# A nanobody against an archaeal dITP/XTP pyrophosphatase

The nanobody covered a patch near the N-terminus of its target, an archaeal dITP/XTP pyrophosphatase. There a helix lay beside a strand, offering a largely nonpolar surface with positive charges at its edges.

Target: MSHANYGKSLIFVTGNPGKAWEVALLLRPFGIGIIPKKLDLIEIQSDNLEEIVRHKAQQAAKILKQPLVVEDSGLFIRALKGFPGPFSSYVLRTIGCSGILKLMEGVHDRAAEFRAVVAFIDPQLHDPVLFHGCVSGQIALQEGARIAGFGFDPIFIPEGFTKPFSEMSTEEKNRVSHRARAFTAFAQWFLQRRTT

Starting nanobody: QVQLVESGGGLAKPGGSLRLSCVATGTGFDIWYMGWYRQAPGKDRELVAEIDDDGDTDYADSVKGRFTISRDDAKNAVYLQMSDLKSEDTAVYYCNIYAVITSSGGAPLLKYWGQGTRVTVSS

Here is the predicted structure of the unmutated complex.
Amino acid sequence: MSHANYGKSLIFVTGNPGKAWEVALLLRPFGIGIIPKKLDLIEIQSDNLEEIVRHKAQQAAKILKQPLVVEDSGLFIRALKGFPGPFSSYVLRTIGCSGILKLMEGVHDRAAEFRAVVAFIDPQLHDPVLFHGCVSGQIALQEGARIAGFGFDPIFIPEGFTKPFSEMSTEEKNRVSHRARAFTAFAQWFLQRRTT
Amino acid sequence: QVQLVESGGGLAKPGGSLRLSCVATGTGFDIWYMGWYRQAPGKDRELVAEIDDDGDTDYADSVKGRFTISRDDAKNAVYLQMSDLKSEDTAVYYCNIYAVITSSGGAPLLKYWGQGTRVTVSS
């Protein structure tokens, strides 16, 4: 029998099971259980993750009318002036990891950063509350093995490591990732706020 | 307690078919995603197909048009119909689910794996 106590539940609006699993595992020590919900939301076009995630949170709140979180993230490559950035999901679906690596052929500056923004919204709040996380690293020369992870994880080597996120366990990735940092900040804030 | 029981693996000829089955046993959970992964000799485990609770599917490029995933929520089962099998489909196939545990406070999301079923495609 598990000794974990999930005294609070949190609706996480996402259609990405990898994202949901990372967050579920991350929040377990905080006593927060994840209830995933997939909604068909309109995502606005913006260079700004904050604008995107605020809009996503507000749409989800209108539909569900319950406290919830959403997250938006992206891979920002310095030599490509931040591309794909907020458009990471679209770029992944179209040209994928191999397409990014082709754009990076012969590029010496391989610096990159994953960024995440988490938005919490409660029907009693006027605006979403935002939490940020990022991790610096480099674009790999080739795709790594897919032991775990998702998305662009096979081509991103975080600072301080010699292997990409995709070659890390979920627990290892959660120690350093942009998503883990954003959700940890959220969890610490969430547990300290007054609730009934 | 959730347990996954896989079946349907075996030996097939190129161009042949197999149907994999996986049943989640137990009570007190709702299944969100169900899927199949595979691990070929000397390779890492990779996603083959997945299906969510609305019936939306996603497939690895290497199996599109040849494999079909389906689920039966009354039986808590997921199936993988494999057609036009190729030697590169040889692998151990693993059932995977993401489930919300409804019998527990906080309704945690948990991930479960089967023990695997071997598929061998020999020319």

The target's helix contributed P17, A20, W21, A24 and R28, its strand ran from G33 to P36, and K38 followed in a loop. Numbering is sequential along each chain, not an antibody scheme. All structures and outcomes here were computed, and none was measured. Each trial placed substitutions in the working design, the best nanobody so far, and was compared with it.

## Trial 1: Y98A and L109K

In the binder's CDR3, Y98 had rested against target P17 and W21, and L109 against A20, A24, I34 and P36. With both replaced, the modelled interface deteriorated sharply. No reliable binding pose emerged. Removing a ring and putting charge into a nonpolar patch could each have contributed.

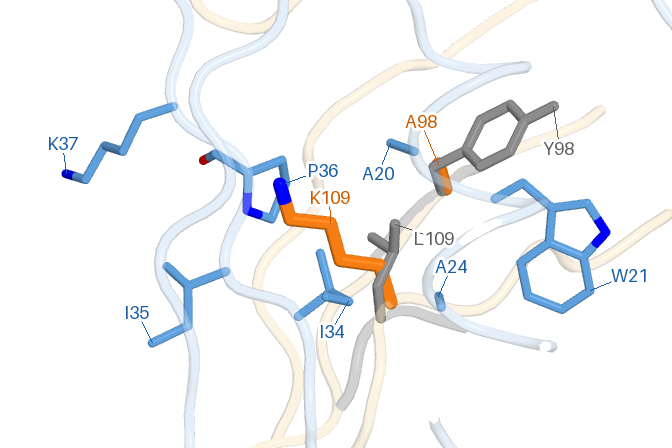
Y98A and L109K laid onto the earlier pose near target A20, W21, A24 and P36, with old side chains gray, new ones orange and target residues blue. These views use one predicted model apiece and draw its polar contacts as dashes; the discussion ignores those that don't recur across predictions.

## Trial 2: D56P and G105W

D56 in CDR2 had formed a salt bridge with target K38, while G105 in CDR3 had no persistent contact. The modelled interface deteriorated. W105 reached target Y6, but P56 made no lasting contact. The lost charge pair was a plausible cause, though neither substitution was tested alone.

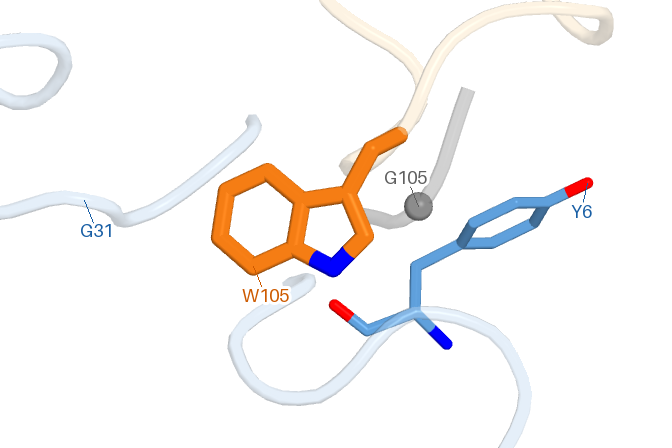
G105W with target Y6 and G31.

## Trial 3: S104P and P108A

Both substitutions fell in CDR3, where S104 had no regular target contact and P108 lay against target Y6. Together they improved the modelled interface and entered the working design. P104 stayed clear, A108 grazed target G33 and I34, and binder A107 gained a backbone hydrogen bond to target S9. Moving the proline may have let the loop settle differently, but the credit belonged to the pair.

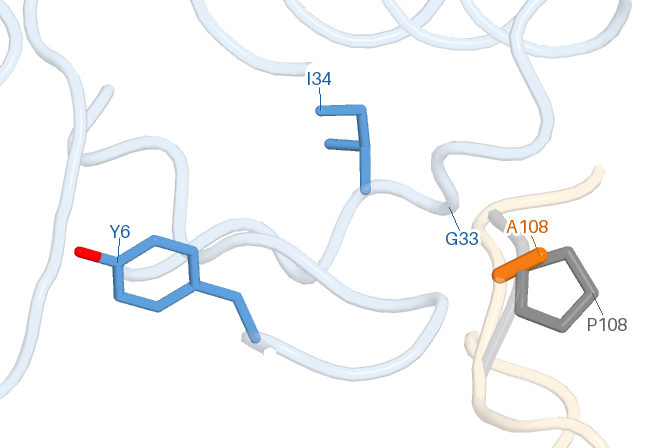
P108A with target Y6, G33 and I34.

## Trial 4: D58N and A107P

D58 in CDR2 had no stable contact, whereas A107 touched target I35 and hydrogen-bonded to S9. The modelled interface held level, and the pair was not kept. N58 remained unengaged and P107 preserved both interactions, suggesting that the loop could accommodate proline here.

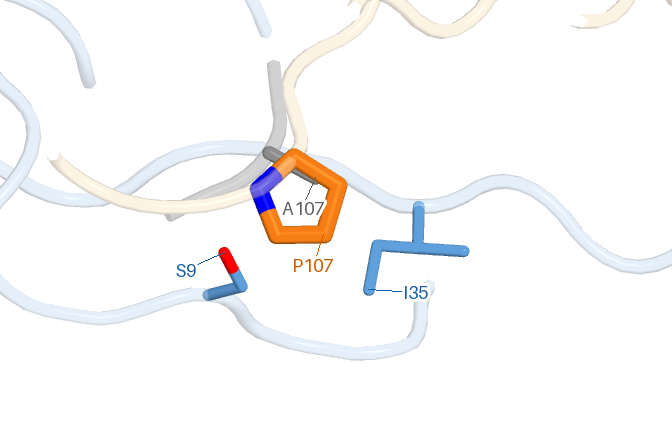
A107P with target S9 and I35.

## Trial 5: G105Y

Binder G105, still without a consistent contact, became tyrosine. This left the modelled interface essentially unchanged. The ring only brushed target N5, Y6 and G7, probably burying too little surface to matter.

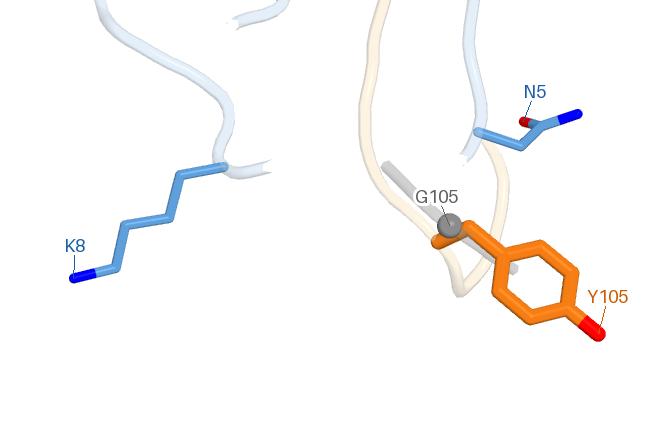
G105Y with target N5 and K8.

## Trial 6: Y33D

Y33 in CDR1 had leaned on target P17 and hydrogen-bonded to the backbone of G15. With aspartate there, the modelled interface deteriorated. D33 still touched P17 but lost the hydrogen bond, and a short, charged side chain probably offered little in return.

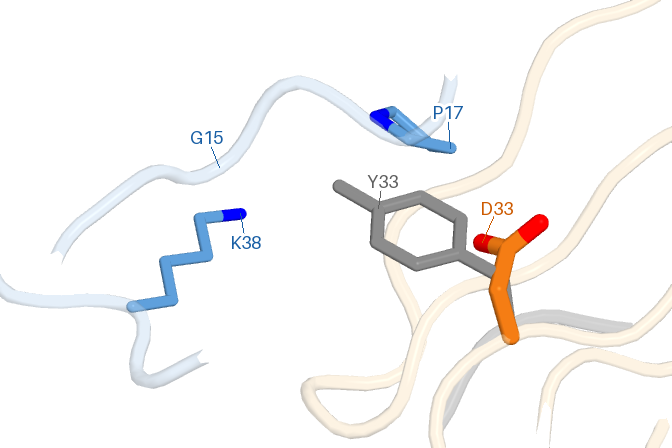
Y33D with target G15, P17 and K38.

## Trial 7: D52T

Like D56, D52 in CDR2 had formed a salt bridge with target K38. Threonine caused the modelled interface to deteriorate. T52 had no dependable contact, consistent with the lysine favoring a negatively charged partner in this pose.

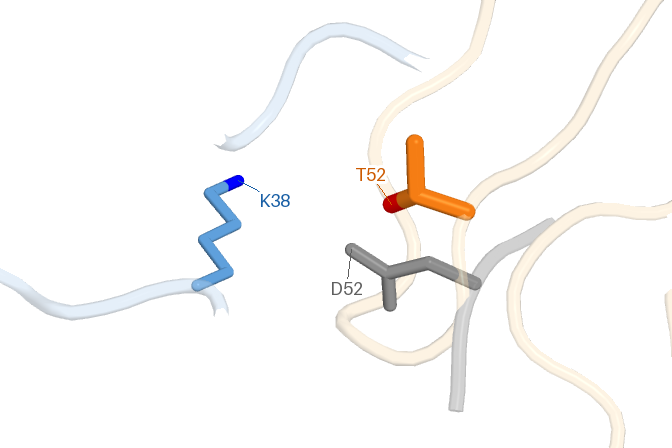
D52T with target K38.

## Trial 8: V100L and K111F

In CDR3, V100 had sat against target P36 and K111 against W21. A large deterioration of the modelled interface followed. L100 met target I35 instead, F111 stayed on W21, and binder L109 lost the main-chain hydrogen bond it had been making with target I34. Extra bulk may have pushed the loop off the strand, though either substitution could have been responsible.

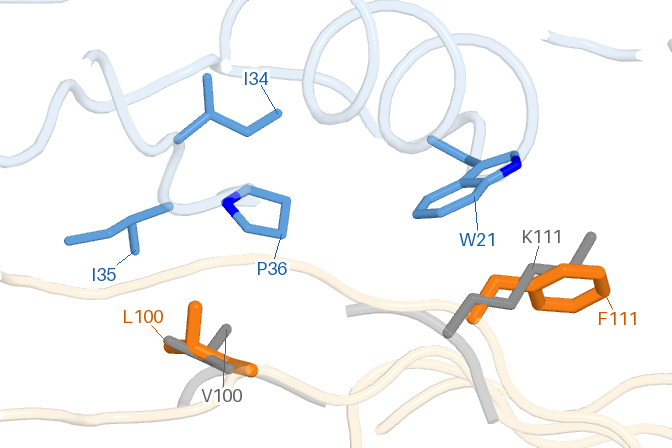
V100L and K111F with target W21, I34, I35 and P36.

## Trial 9: L109E

Besides its backbone bond to target I34, binder L109 had nestled among A20, A24 and P36. Glutamate made the modelled interface deteriorate severely. As with the variant carrying L109K, no trustworthy pose was found. Burying a charge is costly, so this spot likely needed a hydrophobic side chain.

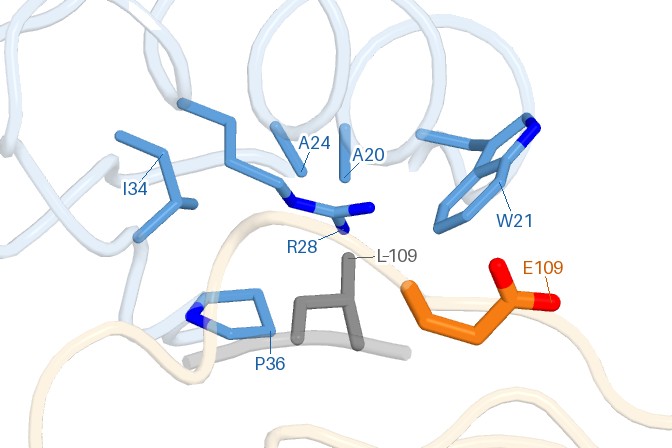
L109E laid onto the earlier pose near target A20, A24, I34 and P36.

## Trial 10: Y33R

Binder Y33, the partner of target G15 and P17, was next changed to arginine. The modelled interface came out about even, and tyrosine stayed. R33 kept P17 and lost the hydrogen bond, while the pose shifted. Binder W32 left target T14 and A20 for K38, and D52 lost its salt bridge. Framework L47 gained packing and a backbone hydrogen bond with target R146, which may have offset those losses.

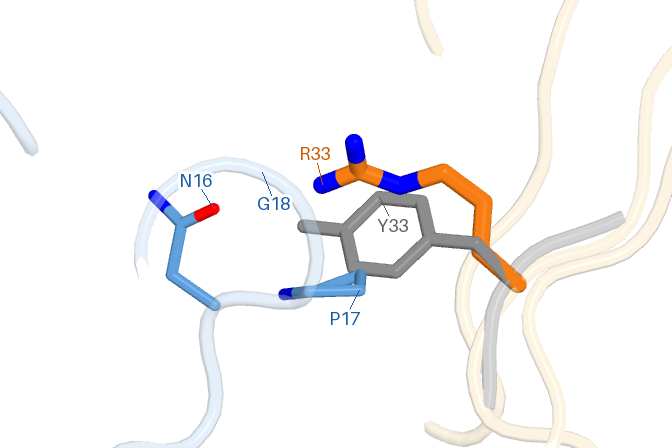
Y33R with target N16, P17 and G18, the old binder laid onto the new pose.

## Trial 11: Y98F

This substitution removed only the hydroxyl of binder Y98, whose side chain lay against target P17 and W21. The modelled interface deteriorated markedly. F98 touched the same residues, so the contacts did not explain the result.

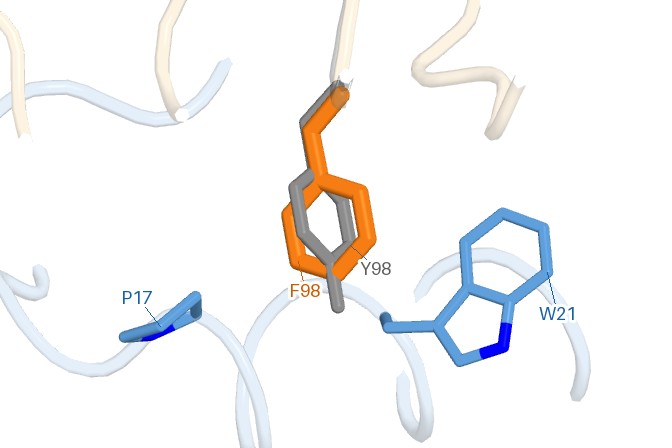
Y98F with target P17 and W21.

## Trial 12: L110Y

L110 in CDR3 had only skimmed target W21 and R28. Tyrosine improved the modelled interface and was carried into the working design. Y110 packed against R28, plausibly because a flat aromatic ring suits arginine's long chain and planar, charged tip.

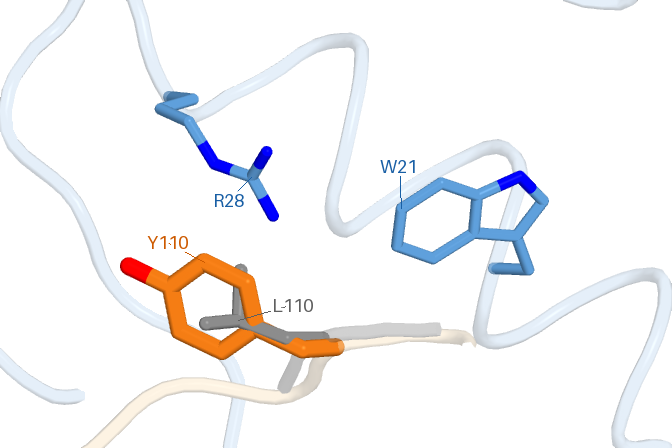
L110Y with target W21 and R28.

## Trial 13: G105R

Binder G105, now in faint contact with target K8, became arginine. The modelled interface scarcely changed. R105 made the same glancing contact, again suggesting a peripheral position.

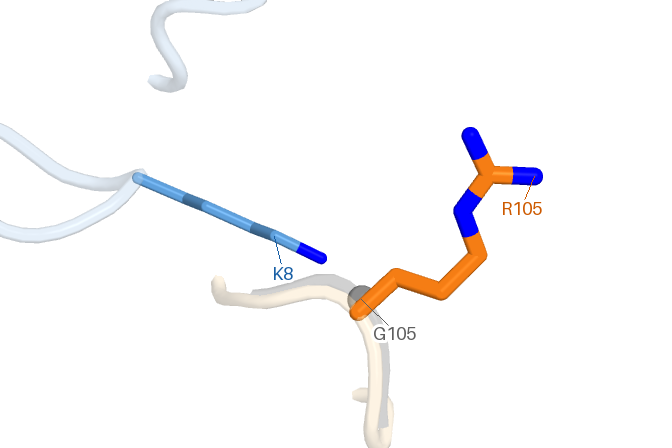
G105R with target K8.

## Trial 14: Y110F

Binder Y110, resting on target R28, lost its hydroxyl. The modelled interface remained comparable, so tyrosine was retained. F110 kept R28 and also reached target H3 and Y6. The ring therefore seemed to matter more than the hydroxyl.

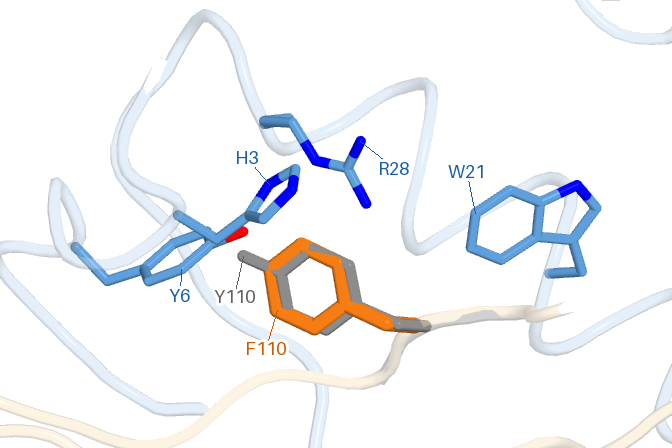
Y110F with target H3, Y6, W21 and R28.

## Trial 15: D58N and A107P

This pair was tried again, now alongside Y110. Binder D58 had been unengaged, and A107 had contacted target S9 and I35. Once more the modelled interface neither improved nor deteriorated. N58 found no partner, while P107 kept the existing interactions and added packing on S9, apparently too little to help.

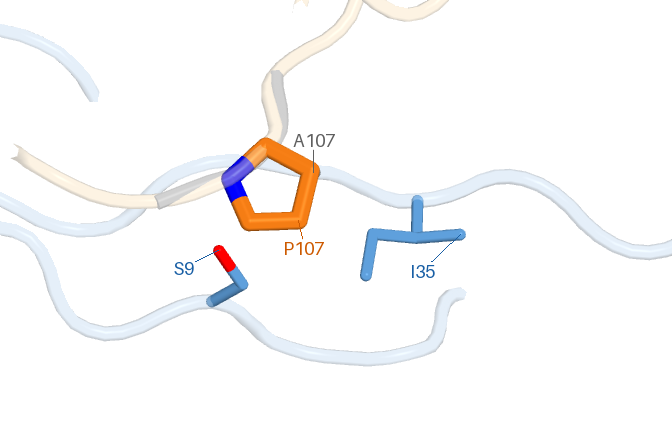
A107P with target S9 and I35.

## Trial 16: W32M and A108I

W32 in CDR1 had spanned target T14, P17, A20 and P36, and A108 had sat against G33. The modelled interface deteriorated greatly. M32 retained only P36, I108 grazed R28, and the pose moved. Binder Y33 and L109 lost their hydrogen bonds to target G15 and I34, and Y110 left R28. New packing on target A20, W21 and I147 did not compensate. Losing the broad ring, crowding the strand, or both may have unseated the binder.

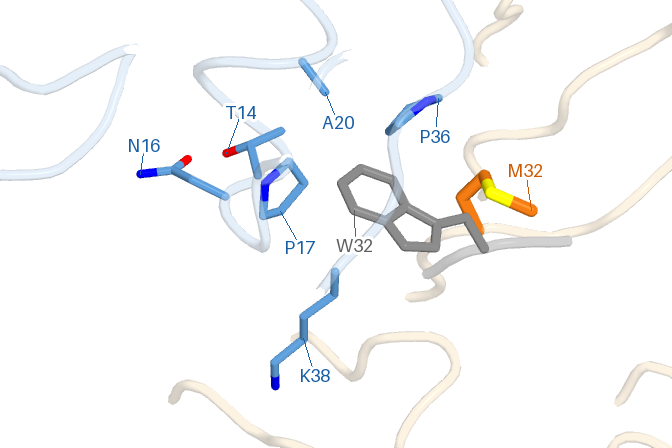
W32M with target T14, P17, A20 and P36.

## The final design

The best design overall came from trial 12 and carried S104P, P108A and L110Y. Its interface was confidently modelled and greatly improved over the start.

Final nanobody: QVQLVESGGGLAKPGGSLRLSCVATGTGFDIWYMGWYRQAPGKDRELVAEIDDDGDTDYADSVKGRFTISRDDAKNAVYLQMSDLKSEDTAVYYCNIYAVITSPGGAALYKYWGQGTRVTVSS

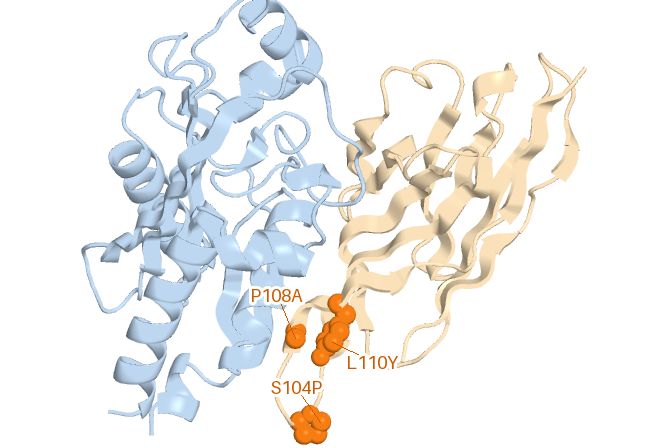
The whole final complex, with the target pale blue, the binder pale orange and side chains that differ from the start as orange spheres.

## What this target wants

The predictions favored nonpolar cover for the target's helix and strand, centered on binder L109 with its backbone bonded to target I34. Around it they favored tyrosine specifically at 98, against target P17 and W21, and an aromatic ring at 110, against R28. They also supported Y33 beside target G15 and acidic D52 facing K38.

Binder W32, D56, V100 and K111 looked worth preserving, as did P104 with a small A108, although that evidence came only from paired substitutions. Positions 58, 105 and 107 appeared more tolerant. The predictions argued against charge at 109, aspartate at 33, removing the hydroxyl at 98, stripping target K38 of its acidic partners without compensation, and adding bulk that disturbs CDR3's hold on the strand.